Target, a toxin from Bacteroidota (possibly just one domain of it): MAKIRLSRKAIADLDGIWDYTVETWSEDQAVVYYRQIHTSILGLNRLPAFLEKKYEIIKPGLMGHKVGHHIIFYRKHRDGSIWVVRILHERMDYQRHLKATYGP

Starting nanobody, numbered sequentially along the chain: QVQLVESGGGLVQAGGSLRLSCAASGLISRINNMGWFRQAPGKEREFVAAIVLFDITVYADSVKGRFTISRDNSKNTQYLQMNSLKPEDTAVYYCAASRSFASIELEKYPYWGQGTQVTVSS

Folding the sequences together gives this model.
Amino acid sequence: MAKIRLSRKAIADLDGIWDYTVETWSEDQAVVYYRQIHTSILGLNRLPAFLEKKYEIIKPGLMGHKVGHHIIFYRKHRDGSIWVVRILHERMDYQRHLKATYGP
Amino acid sequence: QVQLVESGGGLVQAGGSLRLSCAASGLISRINNMGWFRQAPGKEREFVAAIVLFDITVYADSVKGRFTISRDNSKNTQYLQMNSLKPEDTAVYYCAASRSFASIELEKYPYWGQGTQVTVSS
Repeated sequence: MAKIRLSRKAIADLDGIWDYTVETWSEDQAVVYYRQIHTSILGLNRLPAFLEKKYEIIKPGLMGHKVGHHIIFYRKHRDGSIWVVRILHERMDYQRHLKATYGP
Repeated sequence: QVQLVESGGGLVQAGGSLRLSCAASGLISRINNMGWFRQAPGKEREFVAAIVLFDITVYADSVKGRFTISRDNSKNTQYLQMNSLKPEDTAVYYCAASRSFASIELEKYPYWGQGTQVTVSS
């Protein structure tokens, strides 16, 4: 089975999504949204090509998949494992936030 | 209202193994994350392992490949299997719980056990 790994920044992104969704909507809605994100993460290694968006201009090999109002940014390794790098709101400046993840 | 009780600590020689347990009781319906932290003498409490986002395991780099976290939801208990123990693993190990599904930051955990001592001799 493919392994799923979350970067520390991706975990912090999830924590922020939890806080925001609970504050804005409800704890019940936050759970529903988290399950949608979880389902999308588990399926990343089986995505059809047309659902895999490449973000090569930011970093070679970087992929993205939209779930709700967020984009899961991830990389695939040769052994089939998935490394989730960030989970950012669709309206964020991805280049700035992702360069901070990879850059100094 | 939430009680966390650790067990399984003790004295072990380097290279040995221990299995820690954390049983949760009380008002646990809102507990969505449980994890392990440790604190060595004179050091800050640090993250060891957690299960986040329902079923994804996360480990501190210093324990990857040696420690395995697992959970039995029917018993409201989680476990930390510690293999290939080193003297630098000597610490008080704490079980912690949170309402968040994804936190690994110490300040995001409002519920703590009393800790169990693990001592690894050379």

The site was mostly helical. On the target, it comprised a nonpolar stretch (Ile11, Leu14, Trp18, Val31, Tyr34, Ile41), the acids Asp15, Asp19, Glu27 and Asp28, and Arg8, Arg35 and His38, with Ile4 and Leu6 contributed by a strand. The starting nanobody met it mainly through CDR2 and CDR3, while Arg30 reached in from CDR1. All structures and binding outcomes here were computed, and none was measured.

The first candidate, L53F in CDR2, was predicted to leave binding about the same. The binder's Leu53 had rested against the target's Tyr34 and His38, and phenylalanine extended that contact to Leu14, Ile37 and Ile41. Elsewhere, the binder's Arg99 lost its salt bridge to the target's Glu27. Covering more nonpolar surface brought no net gain, so the starting design remained the running best.

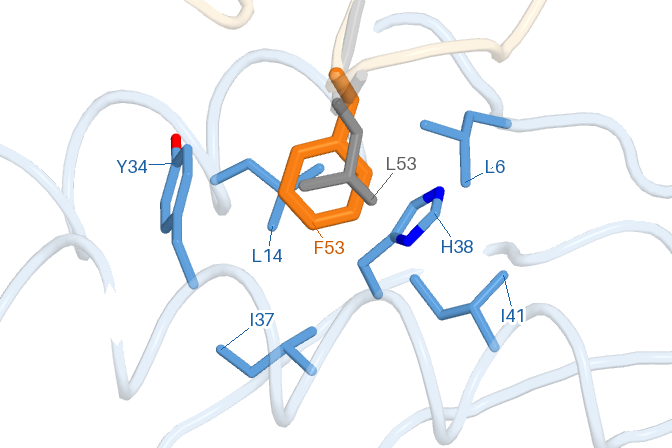
L53F by target Leu14, Tyr34, Ile37, His38 and Ile41, with the old side chain gray, the new one orange and the target's residues blue. Here and below, any dashes link polar atoms that lie close in one sampled model; some don't hold up in repeat predictions, and the text doesn't count them.

I28T/F54Y/K108R was predicted to improve binding and became the running best. Position 28 in CDR1 made no lasting target contact with either residue. In CDR2, Tyr54 kept phenylalanine's contacts with the target's Arg35 and His38 but lost Tyr34. In CDR3, Arg108 retained lysine's salt bridges to the target's Asp15 and Asp19 and also lay against Asp15. Arginine's broad guanidinium group suits carboxylates, but the gain could not be assigned to any single substitution.

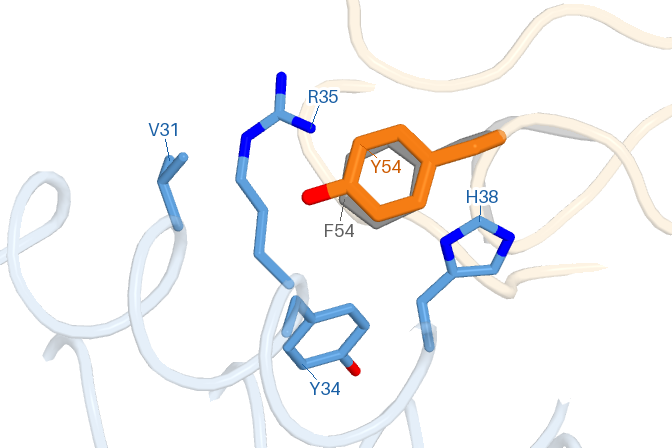
F54Y beside target Val31, Tyr34, Arg35 and His38.

Next came Y54F/S100R, which was expected to help and was carried forward along with Thr28 and Arg108. The restored Phe54 regained the target's Tyr34. In CDR3, Ser100 had hydrogen-bonded to the target's Asp15 and touched Trp18, whereas Arg100 formed salt bridges to Asp15 and Asp19 while still lying against Trp18. A long cationic side chain plausibly suited acids next to an aromatic ring, though either substitution could have contributed. The binder's Arg99 lost its bridge to Glu27, and Arg108 its close fit against Asp15.

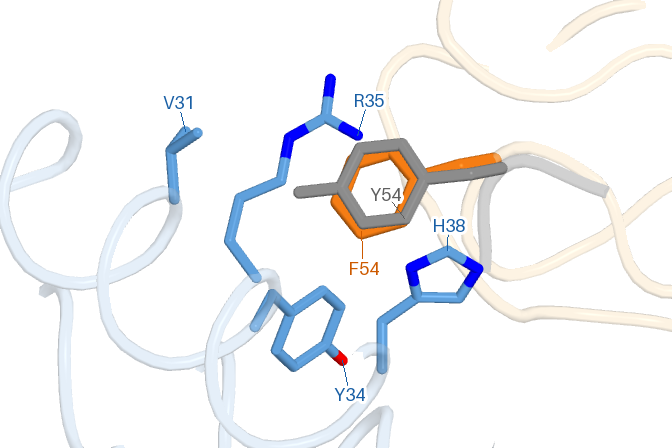
Y54F with target Val31, Tyr34, Arg35 and His38.

With F54G/F101A, binding was predicted to be impaired. Gly54 kept no steady hold on the target where Phe54 had covered Tyr34, Arg35 and His38. In CDR3, Phe101 had spanned the target's Trp18, Val31 and Tyr34, of which alanine reached only Tyr34. The binder's Ala102 picked up Tyr34 and the Arg99 bridge returned, but these apparently could not replace the surface buried by the rings. The running best stood.

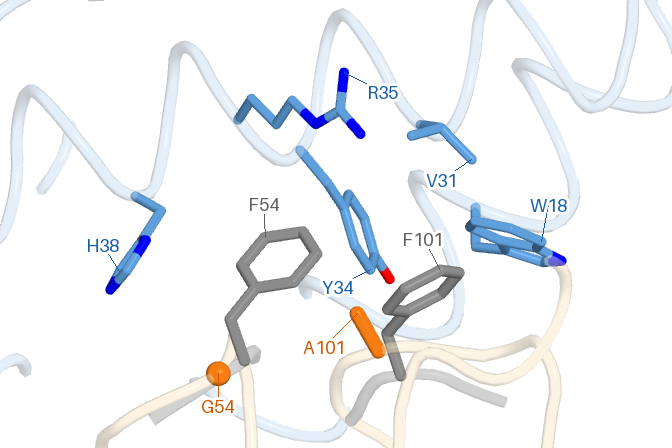
F101A and F54G among target Trp18, Val31, Tyr34, Arg35 and His38.

V52L/F54D, both in CDR2, was expected to hurt and was set aside. Val52 had only grazed the target's Leu6, and leucine settled against Ile11. Asp54, however, gave up the ring's contacts and merely brushed His38, forming no salt bridge with the target's nearby Arg35. The binder's Asp55 also lost its close fit against His38. New hydrogen bonds, from the binder's Leu53 backbone to His38 and from its Ser103 to Asp15, did not compensate. Losing the ring was the likelier cause.

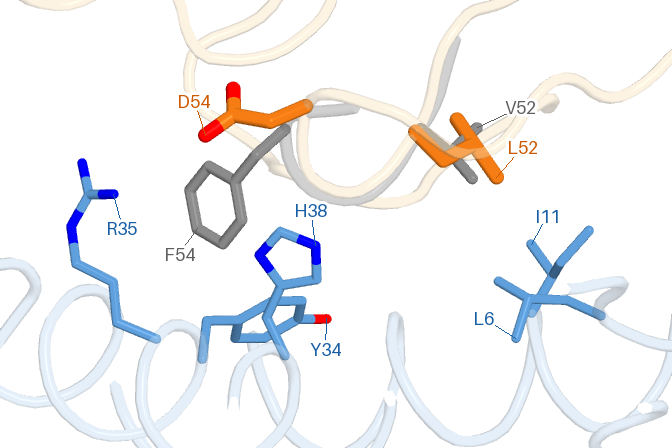
F54D and V52L near target Leu6, Ile11, Tyr34, Arg35 and His38.

The candidate F54V/S103H was predicted to impair binding severely and was dropped. It could not be placed reliably on the target, so its contacts were unknown. Valine may have been too short to cover Phe54's patch, and histidine may have crowded CDR3 where Ser103 had skimmed the target's Ile11.

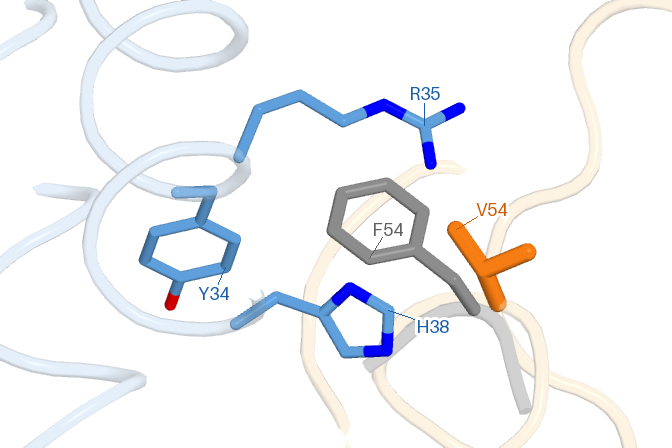
F54V overlaid on the earlier design's pose, with target Tyr34, Arg35 and His38.

F54V/A102P/S103G was also expected to hurt badly, and again no trustworthy binding position emerged. Besides shortening residue 54, it replaced Ala102, which had sat against the target's Leu14. Proline restricts a backbone and glycine loosens it, so CDR3 may have changed shape. Val54 was common to this candidate and the previous one, which made it suspect without isolating it. The running best was unchanged.

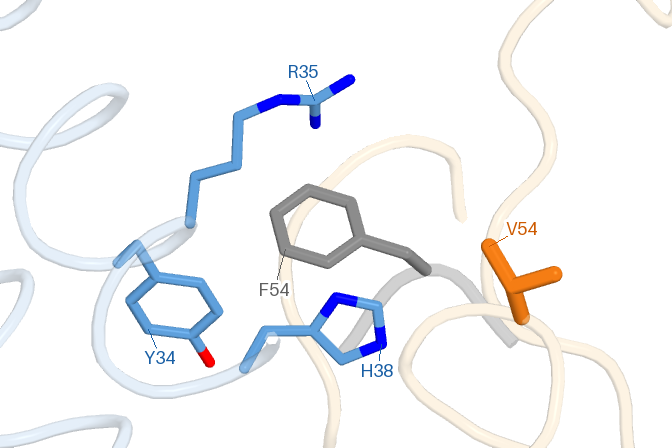
F54V alongside target Tyr34, Arg35 and His38.

On its own, I56Y in CDR2 was predicted to impair binding and was not kept. Tyrosine met the same target residues as isoleucine: Ile4, Leu6 and His38. Elsewhere, the binder's Val52 gained contact with Ile11, its Ser103 bonded to Asp15, and its Lys64 no longer sat near the like-charged target Arg5. These contacts did not explain the decline. Perhaps a compact aliphatic side chain fitted the strand better than a phenol ring.

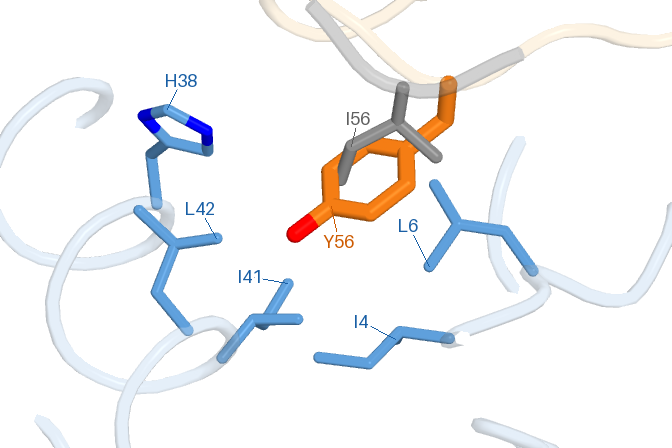
I56Y near target Ile4, Leu6, His38, Ile41 and Leu42.

A large predicted impairment came with I104N in CDR3, which was discarded. Ile104 had nestled against the target's Arg8 and Ile11, while asparagine left Arg8 and kept only marginal contact with Ile11. The two side chains are not far apart in size, so the cost probably came from putting a polar amide where hydrocarbon had been buried. Regaining the binder's Arg99 bridge to Glu27 did not rescue it.

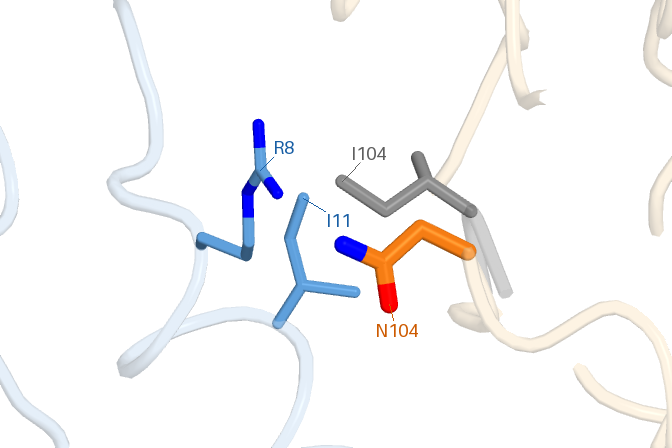
I104N next to target Arg8 and Ile11.

R100D/R108K was expected to hurt greatly, leaving the running best in place. Asp100 still touched the target's Trp18, but it put a negative charge beside Asp15 and Asp19, where arginine had formed salt bridges. Lys108 preserved its own bridges to those acids, so repulsion at position 100 was the more plausible cause. The binder's Ile56 also lost contact with the target's Ile4.

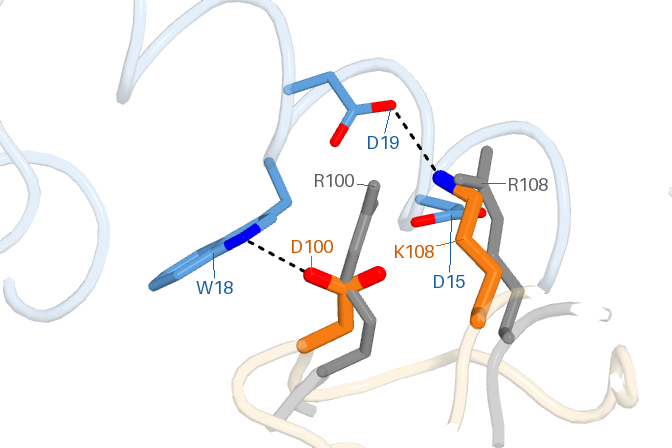
R100D and R108K facing target Asp15, Trp18 and Asp19.

For L53T/F54K/A102Y, the prediction was sharply impaired binding, and it was not retained. With no dependable model of the complex, any explanation was tentative. Thr53 offered less nonpolar surface for the target's Tyr34 and His38, Lys54 would have brought positive charge near its Arg35, and Tyr102 needed far more room than alanine had occupied against its Leu14.

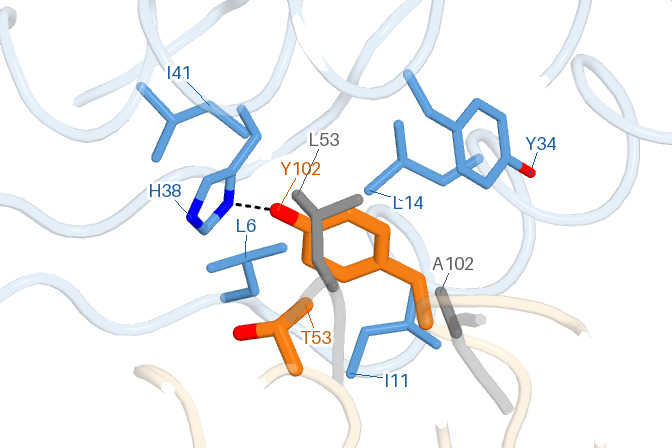
A102Y and L53T among target Leu6, Ile11, Leu14, Tyr34, His38 and Ile41.

The CDR1 substitution N33L was predicted to improve binding and gave a new running best. Neither asparagine nor leucine made sustained contact with the target, and the differences appeared elsewhere. The binder's Arg30 gained a salt bridge to the target's Asp28, its Tyr59 made a backbone hydrogen bond to Arg8, and its Arg99 bridged to Glu27 again. Its Lys64 also no longer lay close to the target's Arg5. Leucine may have acted indirectly, by supporting the loops in a better arrangement.

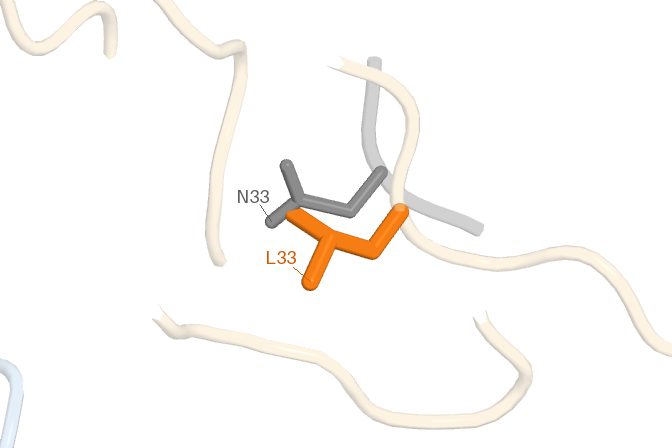
N33L, with no target residue close enough to be drawn.

R99K in CDR3 was expected to make little difference and was not adopted. Like arginine, lysine lay along the target's Trp18 and formed a salt bridge with Glu27. A long chain with a positive tip seemed sufficient here.

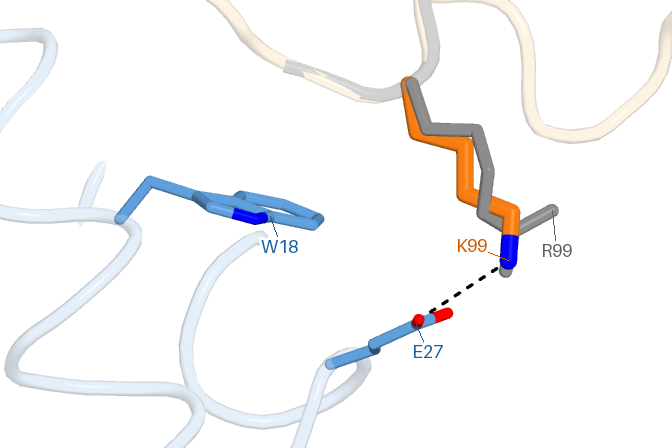
R99K with target Trp18 and Glu27.

Predicted binding stayed about level with F101M, so the running best kept Phe101. Methionine held the target's Trp18 and Tyr34 but lost Val31, which the binder's Phe54 took up. The binder's Tyr59 lost its backbone bond to Arg8. Read alongside the earlier alanine candidate, this suggested that nonpolar bulk mattered more than aromaticity at position 101.

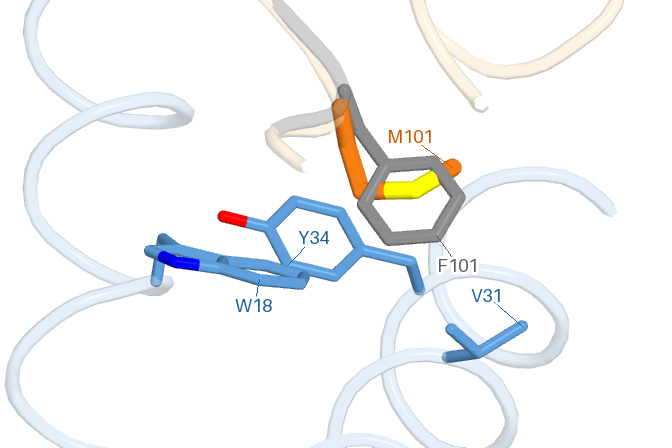
F101M against target Trp18, Val31 and Tyr34.

R30S/F54Y/R108K was predicted to impair binding and was left behind. Ser30 lost arginine's salt bridges to the target's Glu27 and Asp28, and Tyr54 retained His38 but not Tyr34 or Arg35. Lys108 still bridged to Asp15 without fitting as closely against it. The binder's Asp55, Tyr59 and Arg100 also gave up contacts. Tyr54 had appeared in an improved candidate earlier, so the ion pairs lost at position 30 were a reasonable suspect, though the effects could not be separated.

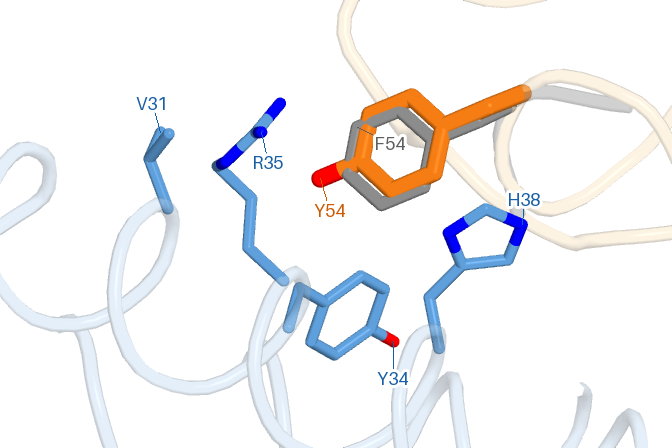
F54Y shown with target Val31, Tyr34, Arg35 and His38.

F54Q/R108H was expected to hurt substantially and was not taken forward. Its position on the target was too uncertain for contacts to be read. Glutamine removed the ring that had covered the target's Tyr34, Arg35 and His38, and histidine, shorter than arginine and mostly neutral, was probably a poor partner for the target's Asp15.

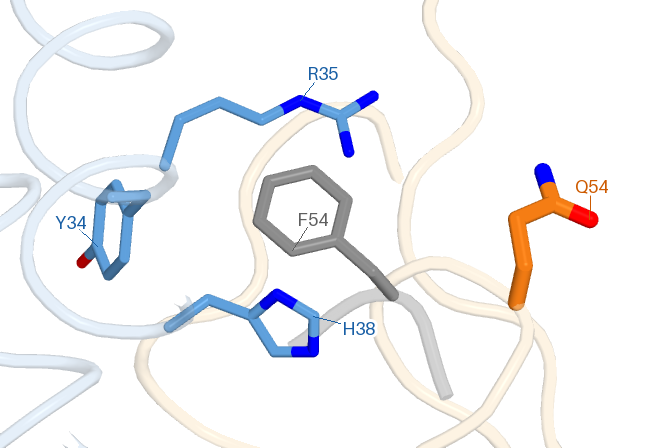
F54Q overlaid on the earlier design's pose, with target Tyr34, Arg35 and His38.

The overall best carried I28T/N33L/S100R/K108R, with position 54 back at its original phenylalanine. It was predicted to bind far better than the starting nanobody, and its interface was modelled with confidence.

Its sequence: QVQLVESGGGLVQAGGSLRLSCAASGLTSRINLMGWFRQAPGKEREFVAAIVLFDITVYADSVKGRFTISRDNSKNTQYLQMNSLKPEDTAVYYCAASRRFASIELERYPYWGQGTQVTVSS

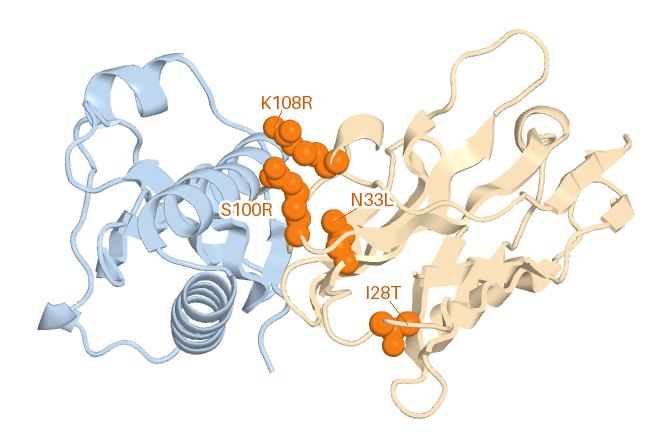
The final complex, with the target pale blue, the binder pale orange and the side chains that differ from the start as orange spheres.

The predictions favored a binder with a nonpolar center and positive charge facing the target's acids. The center used an aromatic ring at binder position 54, preferably phenylalanine, over the target's Tyr34, Arg35 and His38. It also used phenylalanine or methionine at 101 against Trp18 and Tyr34, isoleucine at 104 against Arg8 and Ile11, and isoleucine at 56 on the strand. Leucine or phenylalanine served at 53. The favored charges were the binder's Arg100 and Arg108 by the target's Asp15 and Asp19, Arg30 by Glu27 and Asp28, and arginine or lysine at 99. Leucine was preferred at 33 despite lying off the contact surface.

The predictions disfavored asparagine at 104 and tyrosine at 56, each tested alone. From combined substitutions, and so less certainly, they also argued against an acid at 100, a small residue at 30 or 101, and anything non-aromatic at 54.